# A nanobody against a Portnoybacteria CARD domain-containing protein

Target, a CARD domain-containing protein from Candidatus Portnoybacteria (possibly one domain of it): MTKSIEDNLISQLGLDDLPQEKKIELIMKWGNLVQKDIIMRILRELPEKDKKELDELLAEKGENMEDIYKFLENKMPNLDDLVREEIEKFREEIKADAKQLGII

Starting nanobody: EVQLVESGGGVVQPGGSLRLSCAASGSTISGKNLAWYRQAPGKQRELVALIYSDGSTYSADSVKGRFTISRVNAKDTVYLQMNSLRPEDTALYYCYMWGTYGFLYSNYWGQGTLVTVSS

Here is the predicted structure of the unmutated complex.
């Protein structure tokens, strides 16, 4: 199982020296932002048939993350590249959030 | 449906102790991270303590040495032992649980339990 995207971003931004409380604040905010934008892009790129299946999966059983991830891997061979691209687009927003929280 | 239910709040005198519980239903806590937050009237919500899925912990400086977070995965329950309580510890205390799988992020808040430290 790969490490979480949030843990990697803290290290990539050189923020490992932050107080633990500030790291958690960033992880909580990043988790919601990054996931939302990635899901929005996935919904844009999936065929309507697959998009409908995803909507049903999300609505029916709540958030079984492993099942949702495996569904997306099966439908989108480029998933990892898509995720990396979206994280890079949001690097400046993540820095802005850290500045607003008084961490930088 | 995943739910977090806090309990154990109440009114205590300064110097007293309380133990808060956070019980999860609809999900196990195994593999998840949990935290206690608190919010006093007119203040921002703040982190009090957290416990990672591997059992490692962190406490905010304002409560270090007085509050201890613990977990019992078999009971799907997280605890906050609060000792040497002060009036400034008066707040609504919330349980928060989160986990990740790849880019996916799940998180849940409890409804809160009130702690009042007053003579």
């Amino acid at each position: 199982m790969t490490k979480s995207i949030e843990d990697n971003l803290i290290s990539q931004l050189g923020l490992d020296d932050l107080p633990q409380e500030k790291k958690i604040e960033l992880i909580m905010k990043w988790g919601n932002l990054v996931q939302k934008d990635i899901i929005m892009r996935i919904l844009r790129e999936l065929p309507e048939k697959d998009k409908k299946e995803l909507d049903e999966l999300l609505a029916e059983k709540g958030e079984n993350m492993e099942d949702i991830y495996k569904f997306l891997e099966n439908k989108m061979p480029n998933l990892d590249d898509l995720v990396r691209e979206e994280i890079e687009k949001f690097r400046e927003e993540i820095k802005a959030d850290a500045k607003q929280l008084g961490i930088i | 449906e995943v739910q977090l239910v806090e309990s154990g709040g109440g009114v205590v005198q300064p110097g007293g102790s309380l133990r808060l519980s956070c019980a999860a239903s609809g999900s196990t806590i195994s593999g998840k991270n949990l935290a206690w937050y608190r919010q006093a009237p007119g203040k921002q919500r703040e982190l009090v303590a957290l416990i990672y899925s591997d059992g490692s912990t962190y406490s905010a400086d304002s409560v270090k040495g007085r509050f201890t977070i613990s977990r019992v995965n078999a009971k799907d329950t997280v605890y906050l032992q609060m000792n040497s309580l002060r009036p400034e510890d008066t707040a609504l205390y919330y349980c928060y649980m989160w986990g990740t799988y790849g880019f996916l992020y799940s998180n849940y808040w409890g409804q809160g339990t009130l702690v009042t430290v007053s003579s």

The site was mostly helical. The nanobody's CDR3 loop set Phe103 against the hydrophobic target residues Ile38, Ile42, Tyr69, Leu72, Leu79 and Val83, while its neighbors reached target Met28, Gln35 and Met65. CDR2 and the framework met target Gln20 and Glu21.

All structures here were modeled, and every effect on binding is a prediction rather than a measurement. Numbering is sequential along each chain, not an antibody scheme. Each step changed the incumbent, the best nanobody so far.

## The CDR3 tip and target Met65 to Tyr69

Step 1, Leu104→Asn, ranked worse than the start. Leucine had rested against target Gln35, Met65, Ile68 and Tyr69, and the variant could not be placed reliably. A polar amide probably suited this largely nonpolar patch poorly.

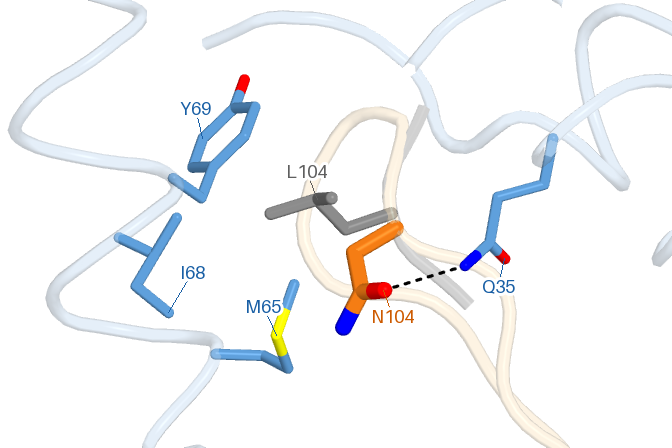
Leu104→Asn with target Gln35, Met65, Ile68 and Tyr69; the old side chain is gray, the new one orange and the target residues blue. Dashes in these pictures mark polar contacts in a single prediction; the text counts only contacts that most of the models share.

In step 2, the predicted effect of Tyr101→Arg was positive, and the variant became the incumbent. Arginine kept tyrosine's contacts with target Met65, Glu66 and Tyr69 and added a salt bridge to Glu66. Its long chain and charged tip apparently supplied both packing and attraction, although binder Phe103 lost touch with target Leu79.

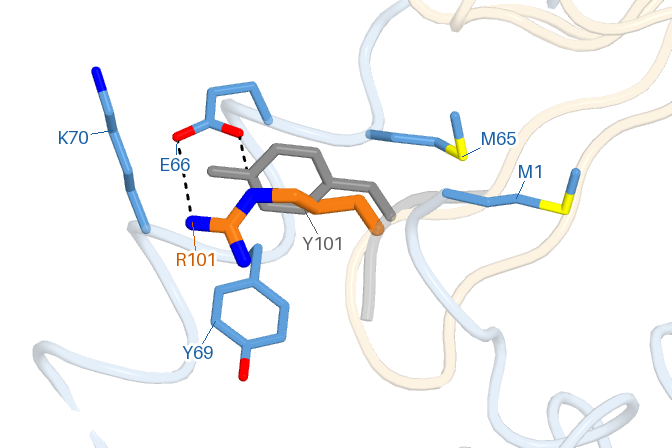
Tyr101→Arg beside target Met65, Glu66 and Tyr69.

Step 3, Thr100→Pro + Leu104→Lys, was predicted to be strongly deleterious. No dependable binding geometry emerged. Lysine may have forced a charge against target Met65, Ile68 and Tyr69, or proline, replacing a threonine with little target contact, may have distorted the loop.

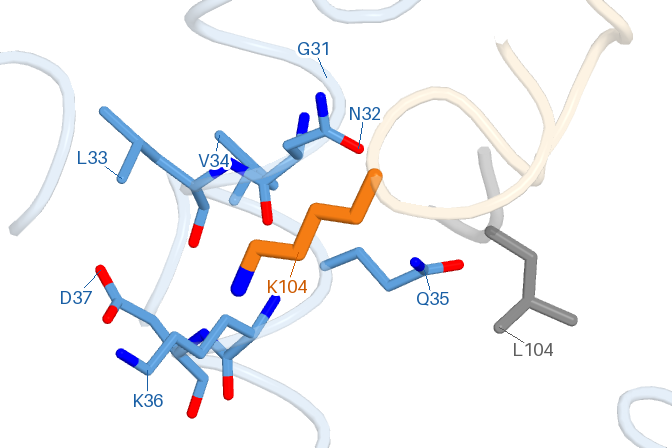
Leu104→Lys, overlaid on the earlier design's pose, with target Gly31 through Asp37.

Arg101→Tyr + Phe103→Leu ranked far worse in step 4, leaving the complex uncertain. The pair removed the charge that had met target Glu66 and the ring that had lain against target Ile38, Ile42, Tyr69, Leu72 and Val83. Since Tyr101 had been workable at the start, losing the ring probably contributed.

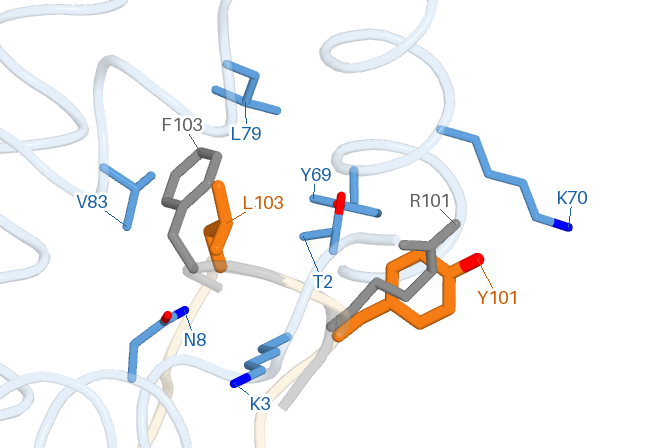
Arg101→Tyr + Phe103→Leu with target Tyr69, Leu79 and Val83.

Step 5, Tyr52→Leu + Arg101→Leu, was far inferior by the score and gave no trustworthy placement. Leucines could supply neither Tyr52's hydrogen bond to target Gln20 nor Arg101's salt bridge, and either loss may have mattered.

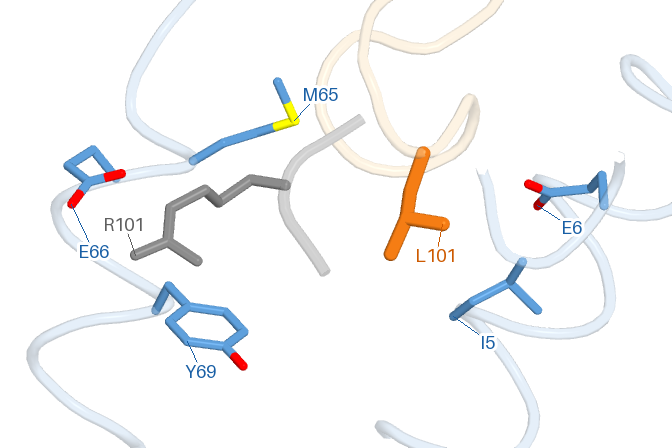
Arg101→Leu, overlaid on the earlier design's pose, near target Met65, Glu66 and Tyr69.

## The CDR3 flanks and CDR1

In step 6, Thr100→Ser + Asn107→Gln was predicted to stabilize the complex, and both changes were carried forward. The old residues had only grazed the target. Ser100 now lay against target Ile5, and the longer Gln107 reached the backbone of target Met28 with a hydrogen bond. Binder Phe103 also gained target Gln35, and binder Tyr105 gained target Ile5 and Ile27. The loop seemed better seated, though neither change could be credited alone.

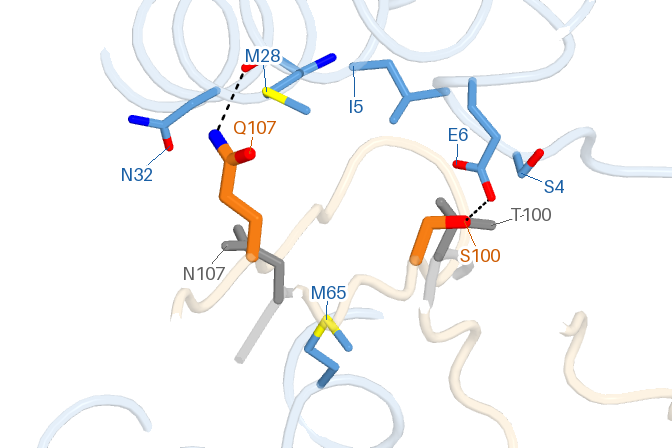
Thr100→Ser + Asn107→Gln with target Ile5, Met28 and Asn32.

Step 7, Gln107→Arg, had a negative predicted effect. The hydrogen bond to target Met28 gave way to a glancing contact, and binder Tyr37 also left that methionine. A new hydrogen bond from binder Tyr108 to target Glu63 apparently did not compensate.

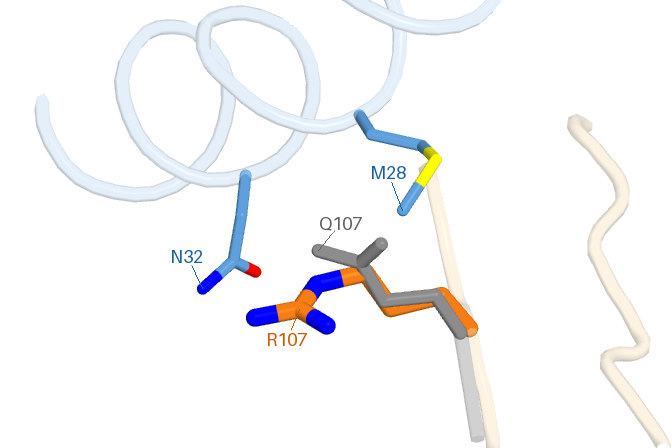
Gln107→Arg near target Met28 and Asn32.

Gly26→Tyr + Gly99→Met, step 8, was predicted to be neutral, so the incumbent stayed. Both glycines had made only marginal contact. Tyr26 in CDR1 found no lasting partner, while Met99 settled against target Met65. Binder Lys32 gained a salt bridge to target Glu63 and binder Leu104 reached target Gln35, but binder Phe103 lost target Tyr69, perhaps offsetting the gains.

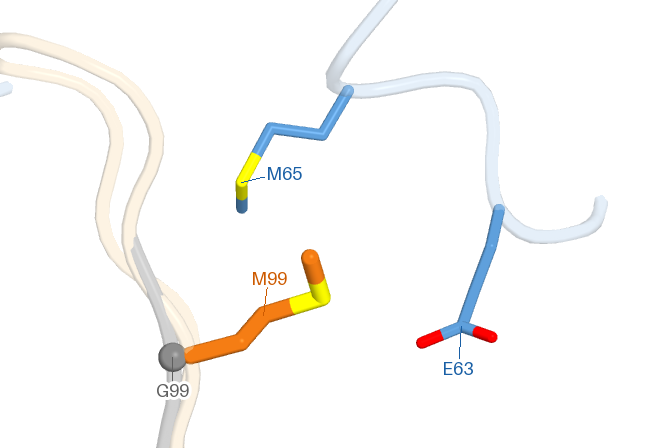
Gly99→Met with target Glu63 and Met65.

Step 9, Tyr105→Ser, was predicted to destabilize the complex greatly. The backbone hydrogen bond to target Gln35 survived, but the ring's packing against target Ile5, Ile27, Gly31 and Asn32 vanished. New backbone hydrogen bonds from binder Gly99 and Ser100 to target Glu6 did not rescue the design, suggesting that covering this surface mattered more.

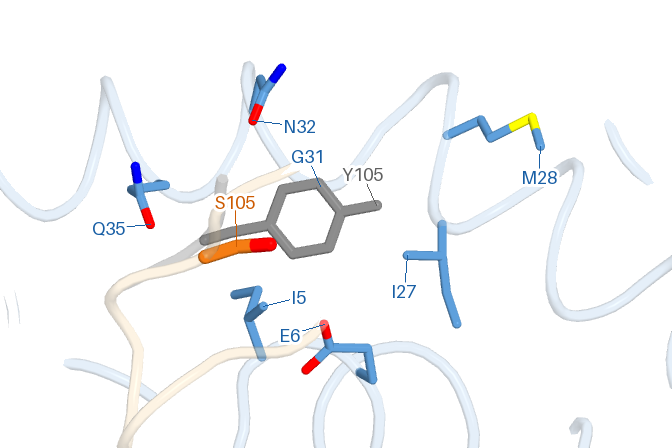
Tyr105→Ser among target Ile5, Ile27, Gly31, Asn32 and Gln35.

In step 10, Arg101→Gly + Ser106→Gln ranked far worse, and its modeled position was unreliable. Glycine gave up the salt bridge to target Glu66 and the contact with target Tyr69, and may have loosened the loop. Ser106 had merely brushed target Met65, and glutamine's share of the loss was unknown.

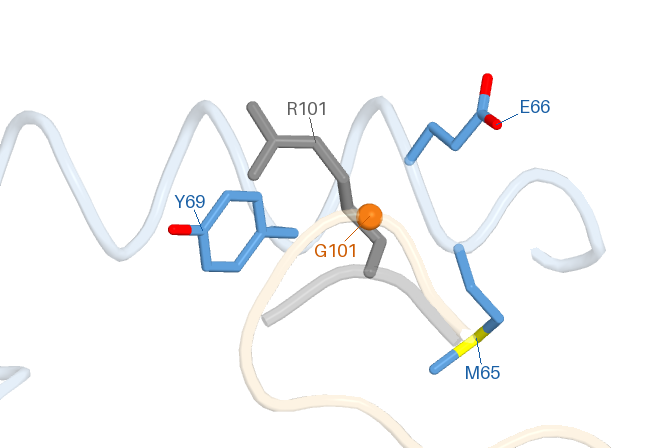
Arg101→Gly beside target Met65, Glu66 and Tyr69.

## CDR2 and the CDR3 glycines

Leu50→Ser ranked about level in step 11 and was not kept. This CDR2 position lost most of its contact with target Ile24, and binder Phe103 lost target Tyr69. Leucine's packing there appeared dispensable.

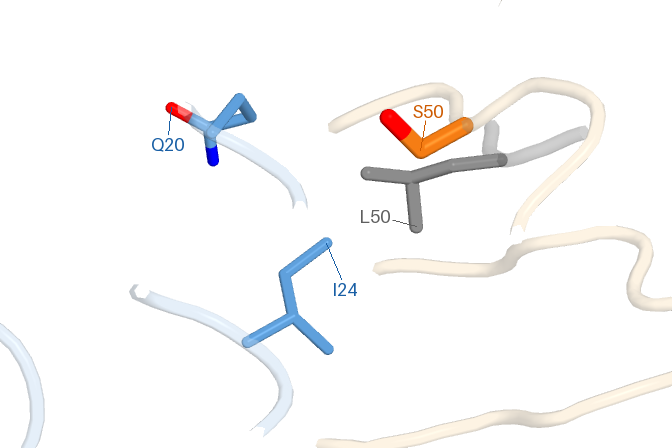
Leu50→Ser near target Gln20 and Ile24.

For step 12, Tyr58→Val + Gly102→Leu, the predicted effect was strongly negative, with no credible arrangement of the complex. Tyr58 had lacked a steady partner in the incumbent, whereas Gly102 had skimmed target Lys3, Ser4, Ile5 and Tyr69. A side chain at 102 may have crowded the target's N-terminal segment.

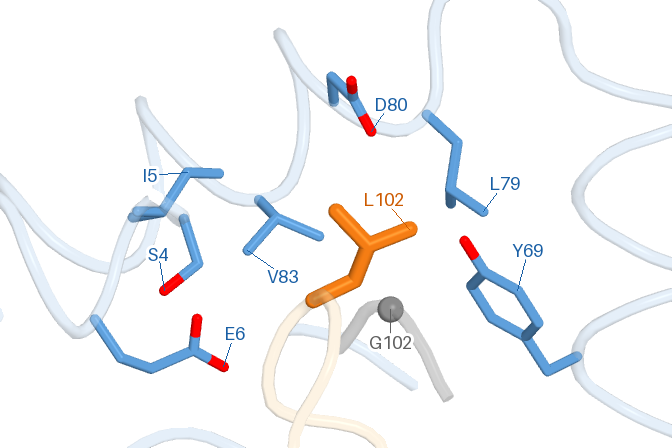
Gly102→Leu with target Ser4, Ile5 and Tyr69.

Step 13, Gly99→Ile + Gly102→Ile, was far inferior by the score and could not be positioned with confidence. Position 99, beside target Met65, had tolerated methionine, so suspicion again fell on replacing Gly102, which can adopt backbone angles that branched residues resist. That change was never tested alone, however.

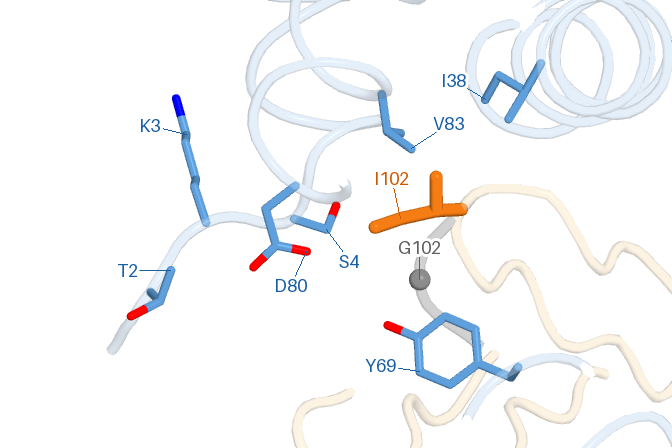
Gly102→Ile with target Thr2, Lys3, Ser4 and Tyr69.

## Around target Ile24 to Gln35

Step 14, Tyr105→His + Ser106→Trp, was predicted to be deleterious. Histidine kept the backbone bond to target Gln35, touched target Met28 and Gln35, and hydrogen-bonded to target Glu6, but abandoned the patch that tyrosine had covered. Trp106 gained target Met65 and Ile68, while binder Trp109 lost target Met28. The smaller, more polar ring at 105 may have been a poor trade, though tryptophan's bulk could also have contributed.

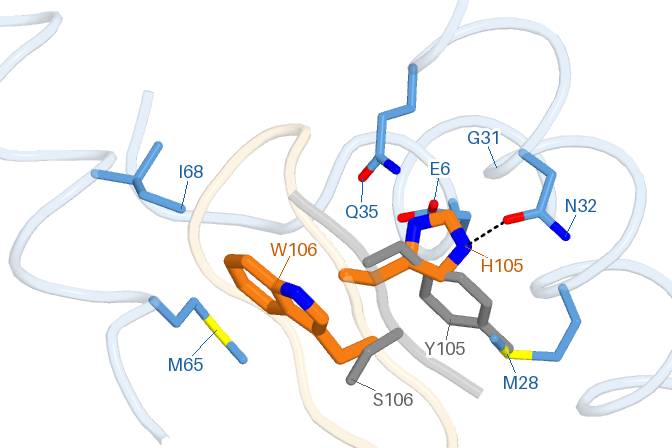
Tyr105→His + Ser106→Trp with target Glu6, Met28, Gln35, Met65 and Ile68.

Arg101→Tyr + Tyr105→Phe ranked far worse in step 15. The pair removed the charge facing target Glu66 and the hydroxyl from the ring beside target Ile27. Without a reliable model of the complex, contacts could not explain the size of the drop.

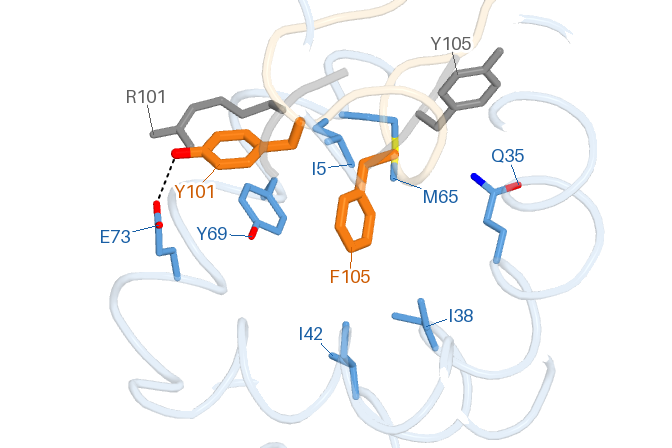
Arg101→Tyr + Tyr105→Phe with target Ile5, Gln35, Met65 and Tyr69.

In step 16, Arg101→Phe + Tyr105→Phe was predicted to destabilize the complex severely, and the placement was again doubtful. Every variant that gave up Arg101 had fared badly, consistent with an important salt bridge to target Glu66, although each carried a second change.

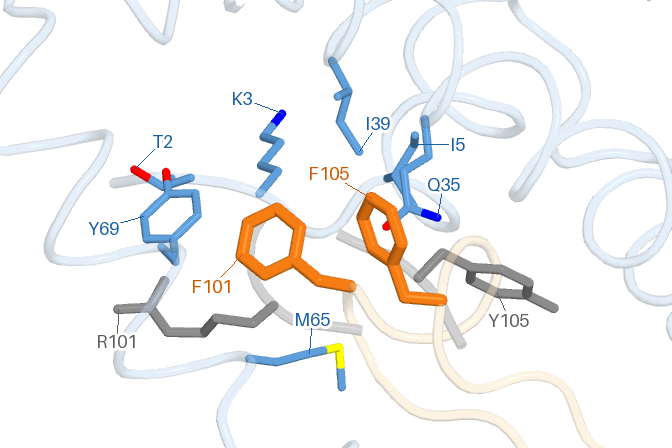
Arg101→Phe + Tyr105→Phe, overlaid on the earlier design's pose, with target Ile5, Gln35, Met65 and Tyr69.

Step 17, Leu50→Phe, had a large negative predicted effect. The ring still met target Ile24, and binder Trp98 gained target Met28, but binder Tyr37, Phe103 and Tyr105 lost target Met28, Gln35 and Ile5, respectively. Since serine had been tolerated here, excess bulk probably shifted the wider interface.

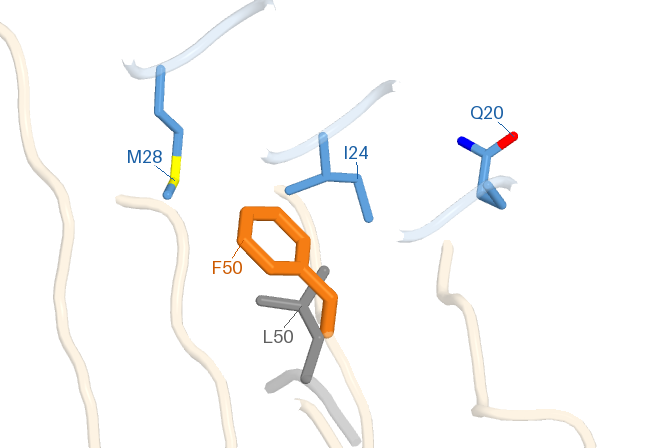
Leu50→Phe near target Gln20, Ile24 and Met28.

Tyr58→Phe + Ser100→Glu was predicted to be neutral in step 18 and was not adopted. Phe58 made faint contact with target Gln20 and Glu21. Glu100 exchanged serine's packing against target Ile5 for light contact with target Ile27 and Met65, and binder Tyr105 also lost Ile5. Both changed positions seemed fairly permissive.

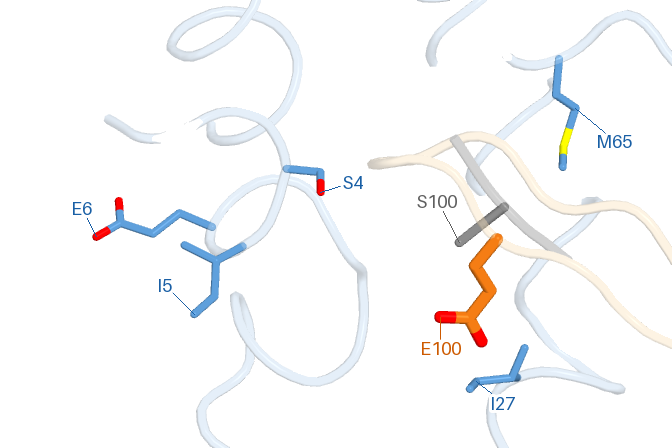
Ser100→Glu with target Ile5, Ile27 and Met65.

Step 19, Gly99→Ala + Tyr105→Phe, was superior by the score and became the incumbent. Phenylalanine retained the packing against target Ile5, Ile27, Gly31 and Asn32 and the backbone bond to target Gln35, so the hydroxyl appeared unnecessary. Ala99, like glycine, only grazed target Met65, and binder Leu50 lost target Ile24. These contacts did not explain the gain. Alanine may have stiffened the loop, or phenylalanine may have been easier to bury.

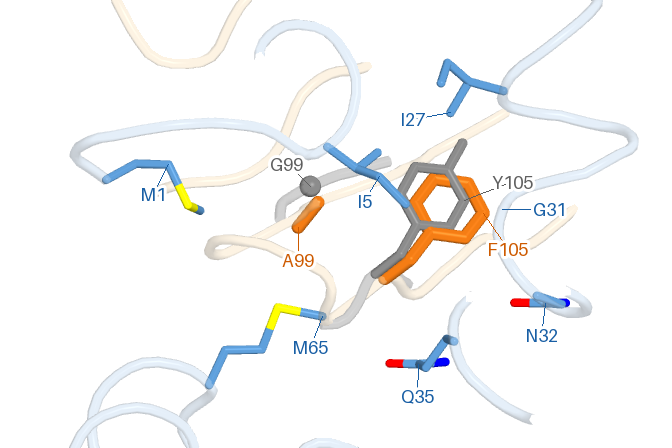
Gly99→Ala + Tyr105→Phe with target Ile5, Ile27, Gly31, Asn32, Gln35 and Met65.

## The whole interface

The best design carried Gly99→Ala + Thr100→Ser + Tyr101→Arg + Tyr105→Phe + Asn107→Gln, all in CDR3. It ranked far better than the start, and its interface was predicted with confidence.

Final nanobody: EVQLVESGGGVVQPGGSLRLSCAASGSTISGKNLAWYRQAPGKQRELVALIYSDGSTYSADSVKGRFTISRVNAKDTVYLQMNSLRPEDTALYYCYMWASRGFLFSQYWGQGTLVTVSS

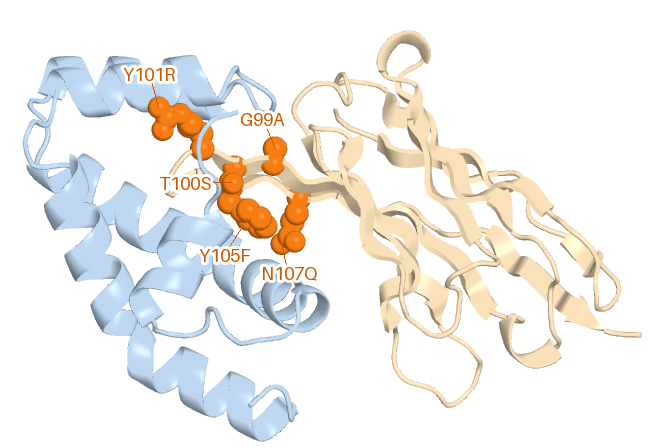
The final complex, with the target pale blue, the binder pale orange and the side chains that differ from the start as orange spheres.

The predictions favored a binder with a hydrophobic CDR3 core: Phe103 against target Ile38, Ile42, Leu72 and Val83, Leu104 against target Met65, Ile68 and Tyr69, and phenylalanine or tyrosine at 105 over target Ile5, Ile27 and Gly31. Around that core they favored Arg101 paired with target Glu66, Gln107 bonded to the backbone of target Met28, and Gly102, whose backbone bonded to that of target Lys3 and Ile5. Small residues served at 99 and 100, though some larger ones were tolerated. Support came from binder Tyr37, Tyr96 and Trp109 on target Met28, binder Trp98 on target Ile24, and hydrogen bonds from binder Tyr52 and Tyr58 to target Gln20 and Glu21.

The predictions disfavored polar or charged residues at binder position 104, small or more polar ones at 105, arginine at 107 and a bulky ring at 50. On the evidence of paired changes, they also disfavored replacing Arg101, shrinking Phe103 or putting a bulky side chain at 102.